A nanobody against mouse Tldc2

The surface in question on mouse TLD domain-containing protein 2 (Tldc2) consists of two short helical stretches, the loop between them and a rim of neighbouring loops. It exposes a mixture of charged, polar and hydrophobic side chains.

Target sequence: MEDTLSGEEGEEEEEEEPAPAPAPQDPVEPQLTEASQVLGASEIKQLSLHLPPRVTGHPWSLVFCTSRDGFSLRRLYRQMEGHSGPVLLLLRDQDGQMFGAFSSSAIRLSKGFYGTGETFLFSFSPQLKVFKWTGHNSFFVKGDLDSLMMGSGSGQFGLWLDGDLYHGGSYPCATFNNEVLARREQFCIKELEAWVLS

Starting nanobody (VHH): EVQLLESGGGEVQPGGSLRLSCAASGFTFDDYAISWYRQAPGKQREWVSTIYSGGSTNYAESVKGRFTISRDNAKNTLYLQMSSLRAEDTAVYYCAADTYDESGTYEDYWGQGTLVTVKP

Folding the sequences together gives this model.
């Protein structure tokens, strides 16, 4: 098949054929609109297997990253305007650890916690661990001017990020019964990306 | 009203140096992080560096070791010392701050930019 140039009959010429248009992706493999600076292809594939069915097959669109948009939670909220979610937050800290969260809806300023039990936390160390909703409370996501929190209970947050997207924390919490997501409870962010999966 | 005004751009040879300034007004400068960004022709704007209210700094990998961000809180002025300049550093450079305006709204604010051209 080199079939576009030479007529269609006697030749076995491959058109460029598709090189098998390499075609059809594995049904579970996500399509990203651009390359991630946090996760590689293997990690993306592993994580995609845990996403809720309603996002399966939807491309991942990058709407915010700290290397492009700067280290600002306010800019993250602004770039989220006009999007309803769901959102995947991918982090790499200064120790090289990769972790993050899936949020059932867009990351926004809020007066209290919002979201649904589709929300989860995850880490790679280097094995992927996914921490799904326990059913013990509904403290999924809360967006303040100076901090973003995901998961709570007993005065601690599963994932906490400051307003400059430079410092963060991770503690076990009742919402997800998670482990500490980074190497230590407190971490410094090297890169954060927000992807919309709709 | 929050205002940011960049200056110090110009033409320079590869390997040369420039110092950019950003004069800030209309907010409590000392309390907020302030950053440099740049936009090359035909490209998306990219983050360059941030200095936080406590004085710690962070840099894009492409400029680490060559650029130094600093602030003078007494003069409400942000600086970017650029050295070992390369052709890829050619861009319009902007300063930006996320802060409260006089009405209490928390927004990002941008200057108009200053052009840096590194000529071969």
């Amino acid at each position: 098949m080199e079939d576009t140039l030479s007529g269609e009959e006697g030749e076995e010429e491959e058109e460029e054929e598709p090189a098998p248009a390499p075609a059809p992706q594995d049904p579970v493999e996500p399509q990203l609109t651009e390359a991630s600076q946090v996760l590689g292809a293997s990690e993306i594939k592993q994580l995609s297997l845990h996403l809720p069915p309603r996002v399966t097959g939807h491309p991942w669109s990058l709407v915010f990253c700290t290397s492009r948009d700067g280290f600002s939670l306010r800019r993250l909220y602004r770039q989220m305007e006009g999007h309803s979610g769901p959102v995947l937050l991918l982090l790499r800290d200064q120790d090289g650890q990769m972790f993050g969260a899936f949020s059932s809806s867009a990351i926004r300023l809020s007066k209290g916690f919002y979201g649904t039990g589709e929300t989860f936390l995850f880490s790679f160390s280097p094995q992927l661990k996914v921490f799904k909703w326990t059913g013990h409370n509904s403290f999924f996501v809360k967006g303040d001017l100076d901090s973003l929190m995901m998961g709570s209970g007993s005065g601690q947050f599963g994932l906490w990020l400051d307003g400059d997207l430079y410092h963060g924390g991770s503690y076990p919490c009742a919402t997800f019964n998670n482990e500490v997501l980074a190497r230590r409870e407190q971490f410094c962010i090297k890169e954060l990306e927000a992807w919309v999966l709709s | 009203e929050v205002q940011l005004l960049e200056s110090g751009g110009g033409e320079v040879q590869p390997g040369g140096s420039l110092r950019l300034s950003c004069a800030a007004s209309g907010f409590t400068f000392d309390d907020y992080a302030i950053s440099w960004y740049r936009q090359a022709p035909g490209k998306q704007r990219e983050w360059v560096s941030t200095i936080y209210s406590g004085g710690s700094t962070n840099y894009a990998e492409s400029v680490k070791g060559r650029f130094t961000i600093s602030r003078d809180n007494a003069k409400n002025t942000l600086y970017l010392q650029m050295s070992s300049l390369r052709a890829e550093d050619t861009a319009v450079y902007y300063c930006a701050a996320d802060t409260y305006d006089e009405s209490g709204t928390y927004e990002d604010y941008w200057g108009q930019g200053t052009l840096v051209t590194v000529k071969p």

Both chains are numbered sequentially, without an antibody scheme, and every mutation is in the binder. All structures and effects on binding are computed estimates that no experiment has tested. Each step modifies the template, the best design so far. The starting nanobody cannot be placed on the target with confidence.

Step 1 makes E102->S and T105->E in CDR3, and the design is just as poor by the score. Neither version has a dependable pose, so there are no contacts to interpret and the template stays.

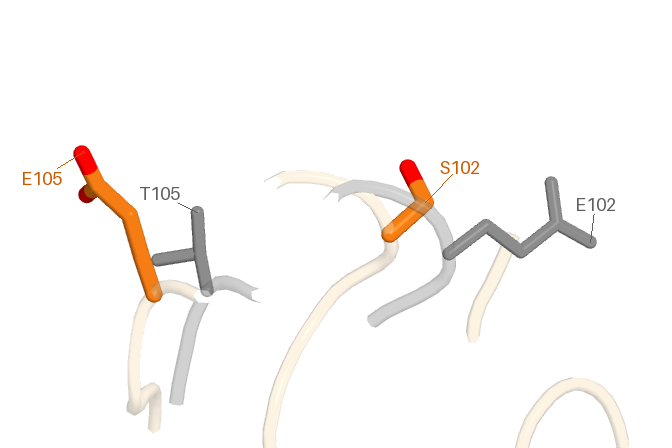
E102->S and T105->E, with the old binder laid onto the new pose, old side chains gray and new ones orange; target residues, blue in close-ups, are too distant to appear here. Only one of the repeated predictions is pictured each time, with dashes for its possible hydrogen bonds; the text goes by what most predictions agree on, which may be fewer bonds.

Step 2 makes T99->E in CDR3, and predicted affinity is far higher. The binder now has a defined pose, although E99 itself makes no lasting contact with the target. Extra negative charge may suit the target helix bearing R74, R75 and R78, or the loop may settle differently, but direct contacts do not explain the gain. This becomes the template.

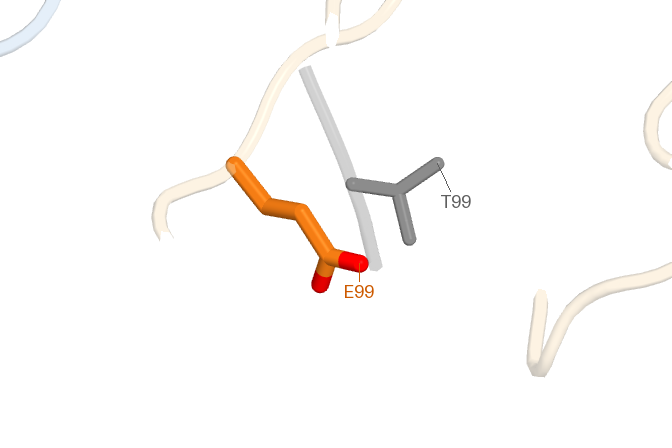
T99->E, with the old binder laid onto the new pose and no target residue near enough to draw.

Step 3 changes the neighbour, D98->T, and the modelled interface deteriorates sharply. The aspartate lies against target R75 and forms a salt bridge with it. Neutral threonine cannot supply that charge pairing, which plausibly explains why the pose becomes unreliable. D98 stays.

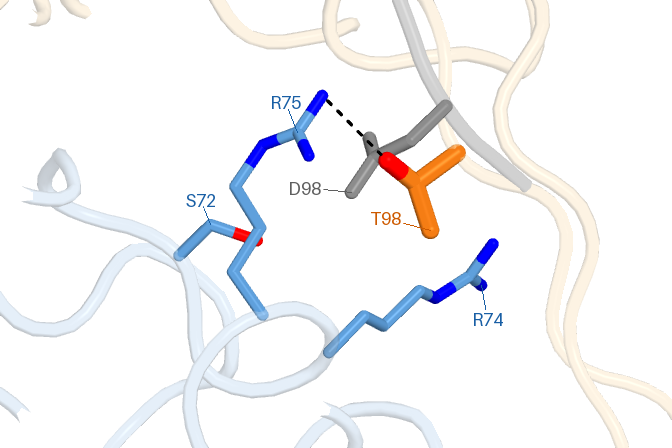
D98->T with target S72, R74 and R75.

Step 4 combines E102->S, T105->E and Y106->F in CDR3, and predicted affinity is lower. Binder positions 102 and 105 make no steady contact before or after. The tyrosine rests on target R78, while the phenylalanine also reaches R74 and R75. Elsewhere, binder Y100 trades a hydrogen bond to the target's R78 backbone for one to R74, and binder N58 and E61 lose contact with target Y166 and K190, respectively. These losses may outweigh the wider ring contact, but no single mutation can be blamed. All are dropped.

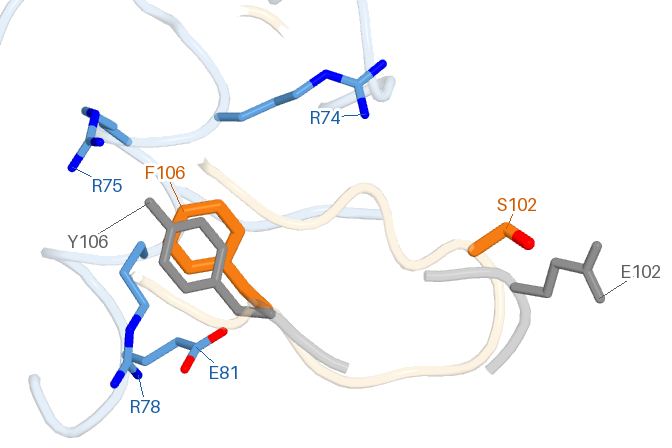
Y106->F and E102->S with target R74, R75, R78 and E81.

Step 5 makes A33->E in CDR1, and the modelled interface improves. Alanine has no steady partner, whereas the longer glutamate hydrogen bonds to target S72 and brings an acid near the basic helix. That apparently outweighs losing binder E61's contact with target K190 and binder Y100's bond to the target's R78 backbone. E33 joins the template.

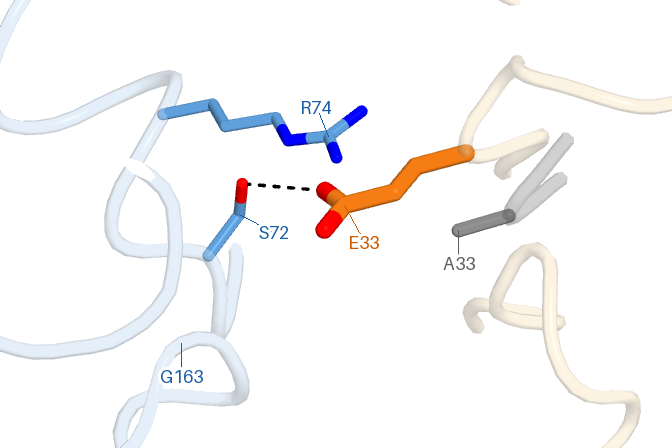
A33->E with target S72, R74 and G163.

Step 6 pairs T105->E with Y106->F, and predicted affinity is essentially unchanged. Binder E105 finds no partner, while F106 touches target R74 and E81 as well as R78. Salt bridges appear from binder E33 to target R74 and from binder D108 to target R78, but binder Y100 leaves target R74 and Y77. The gains and losses seem to cancel, and neither mutation is kept.

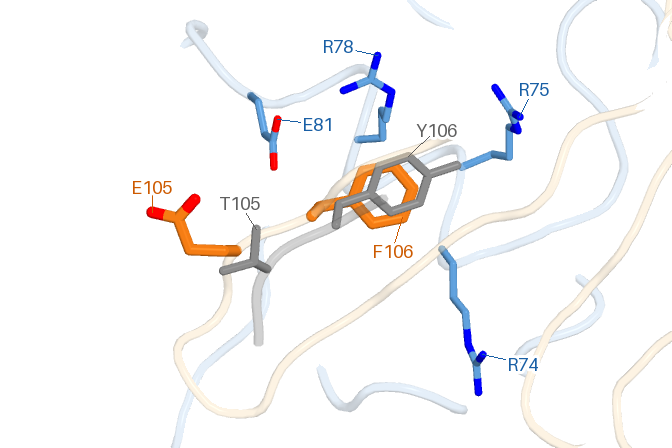
Y106->F and T105->E with target R74, R75, R78 and E81.

Step 7, S35->H in CDR1, is about level with the template by the score. Serine makes no steady contact, and the larger histidine only grazes target S72 and R75. Binder Y100 regains its bond to the target's R78 backbone but slips off Y77. The template is unchanged.

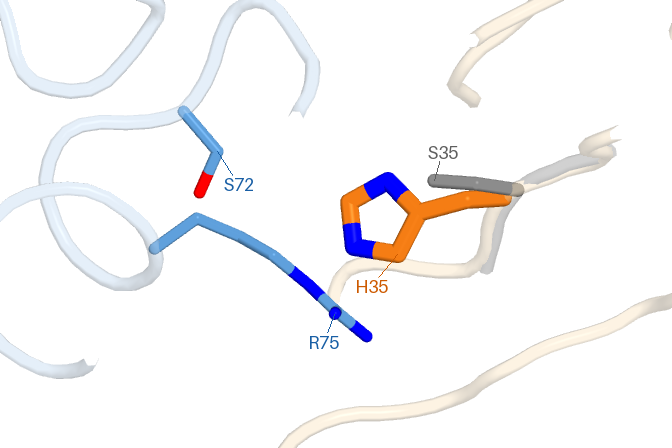
S35->H with target S72 and R75.

Step 8 makes E33->V in CDR1 and Y52->N in CDR2, and predicted affinity is far lower. The model no longer settles on a pose. Valine cannot make the glutamate's hydrogen bond to target S72. Asparagine is probably too short to replace the tyrosine, which bonds to the backbone of target F71 and leans on D164. Either loss could be responsible, and both template residues stay.

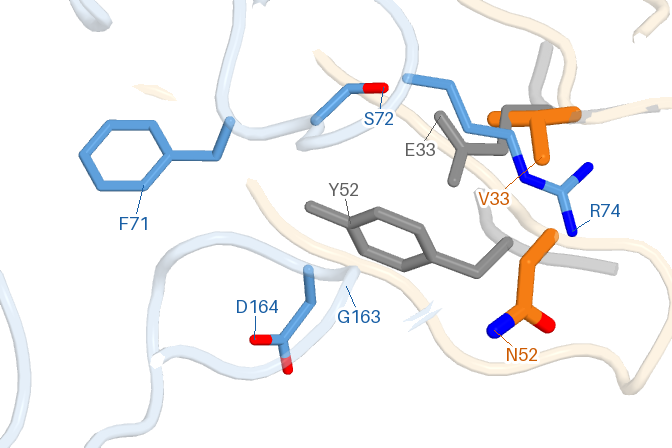
E33->V and Y52->N with target F71, S72, R74, G163 and D164.

Step 9 makes Y106->W, with little change in predicted affinity. Where tyrosine meets only target R78, the broad indole also covers R74, Y77 and E81, and the residue hydrogen bonds to E81. However, binder Y100 withdraws from target R74 and Y77, and binder D98 loses its packing against target R75. Tryptophan seems largely to take over surface that was already covered, and the template stays.

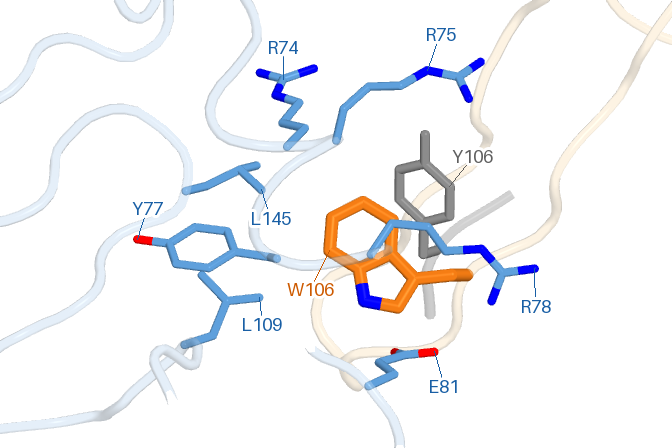
Y106->W with target R74, R75, Y77, R78, E81, L109 and L145.

Step 10 combines S35->H, Y106->W and the CDR3 mutation E107->T, and the modelled interface improves slightly. Binder H35 now sits against target R75, and W106 spreads over target R74, Y77, R78, E81 and L145. Binder D108 packs against target R78 and forms a salt bridge with it, while binder Y100 gives up target R74, Y77 and L145. Position 107 has no steady contact with either side chain. Since the first two mutations are each neutral alone, the small gain could come from their pairing or from E107->T. All three enter the template.

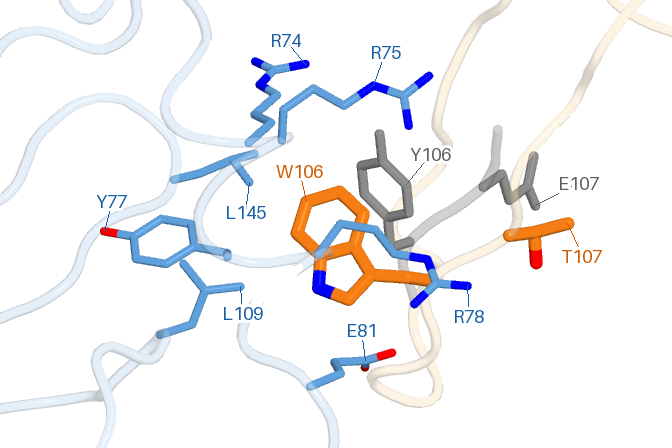
Y106->W and E107->T with target R74, R75, Y77, R78, E81, L109 and L145.

Step 11, A97->T at the base of CDR3, leaves predicted affinity about the same. Neither side chain engages the target. Framework W47 of the binder exchanges a backbone hydrogen bond with target S67 for contact with D69, binder W106 reaches target L109, and binder D98 loses packing against target R75. This looks like an even trade, and it is not retained.

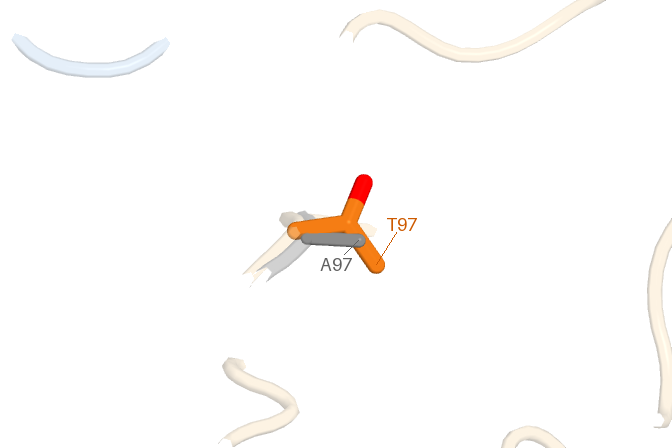
A97->T, with no target residue near enough to draw.

Step 12 makes A97->V, E102->S and T105->K, and the design is superior by the score. Binder positions 97 and 102 still lack steady contacts, and K105 only brushes target E81, though their charges are complementary. Binder W106 gains a backbone hydrogen bond to target E81 and contact with L109, and binder W47 again swaps target S67 for D69. CDR3 may be better seated, but the credit cannot be divided among the mutations. All three are carried forward.

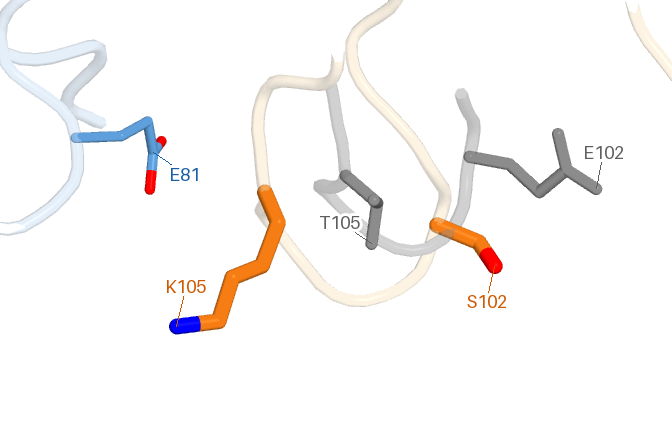
T105->K and E102->S with target E81.

Step 13 makes D98->W, Y100->L and K105->H in CDR3, and the modelled interface holds about level. Leucine keeps the tyrosine's contact with target L109, and histidine skims target E81 as lysine does. Tryptophan stays against target R75 but gives up the salt bridge and the contact with R78. An acid at binder position 98 is therefore dispensable in this setting, perhaps because a large ring can lie along the arginine as threonine cannot, or because this template has more support elsewhere. The template stays.

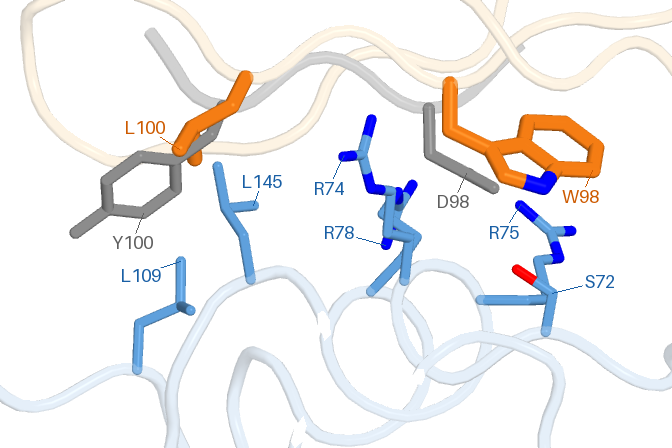
D98->W and Y100->L with target S72, R74, R75, R78, L109 and L145.

Step 14 makes D30->S in CDR1, and predicted affinity hardly moves. That fits a position where neither side chain has a steady target contact, and the mutation is not kept.

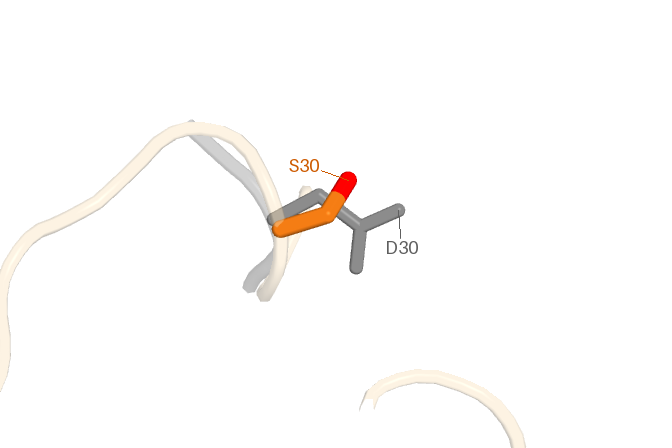
D30->S, with no target residue near enough to draw.

The best design overall is the template from step 12, carrying A33->E, S35->H, A97->V, T99->E, E102->S, T105->K, Y106->W and E107->T. Its interface is modelled with confidence, and its predicted affinity is far higher than that of the start.

Final sequence: EVQLLESGGGEVQPGGSLRLSCAASGFTFDDYEIHWYRQAPGKQREWVSTIYSGGSTNYAESVKGRFTISRDNAKNTLYLQMSSLRAEDTAVYYCAVDEYDSSGKWTDYWGQGTLVTVKP

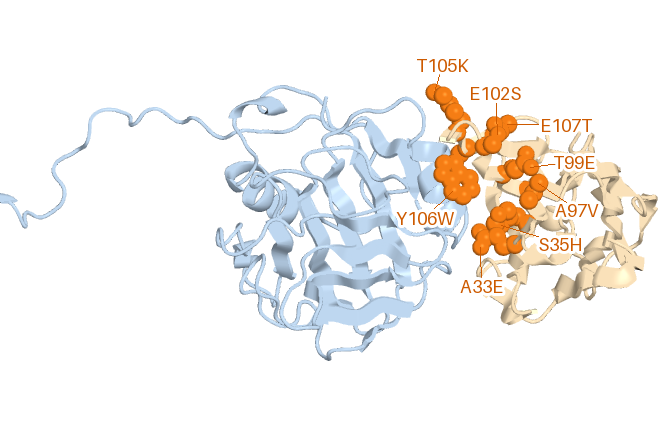
The final complex, with the target pale blue, the binder pale orange and side chains that differ from the start as orange spheres.

The predictions favor a binder that meets the target's arginine-rich helix with acids and a broad aromatic ring. Binder D98 forms a salt bridge with target R75, and binder D108 with both R75 and R78. Binder W106 spans that helix and target E81, L109 and L145, although tryptophan alone brings no gain. At binder position 100, either tyrosine or leucine can cover target L109. Glutamates at binder positions 33 and 99 are the only mutations that help on their own, the first bonding to target S72 and the second apparently acting indirectly.

Beside the helix, the models favor aromatic residues that hydrogen bond to the target's backbone: binder Y37 to target D69, binder W47 through its own backbone to target R68, and binder Y52 to target F71 and D164. The changes to avoid are threonine at binder position 98 and the joint replacement of E33 and Y52 with shorter, neutral side chains. Added contacts deserve caution too, since they bring little predicted benefit when a neighbouring residue loses its own.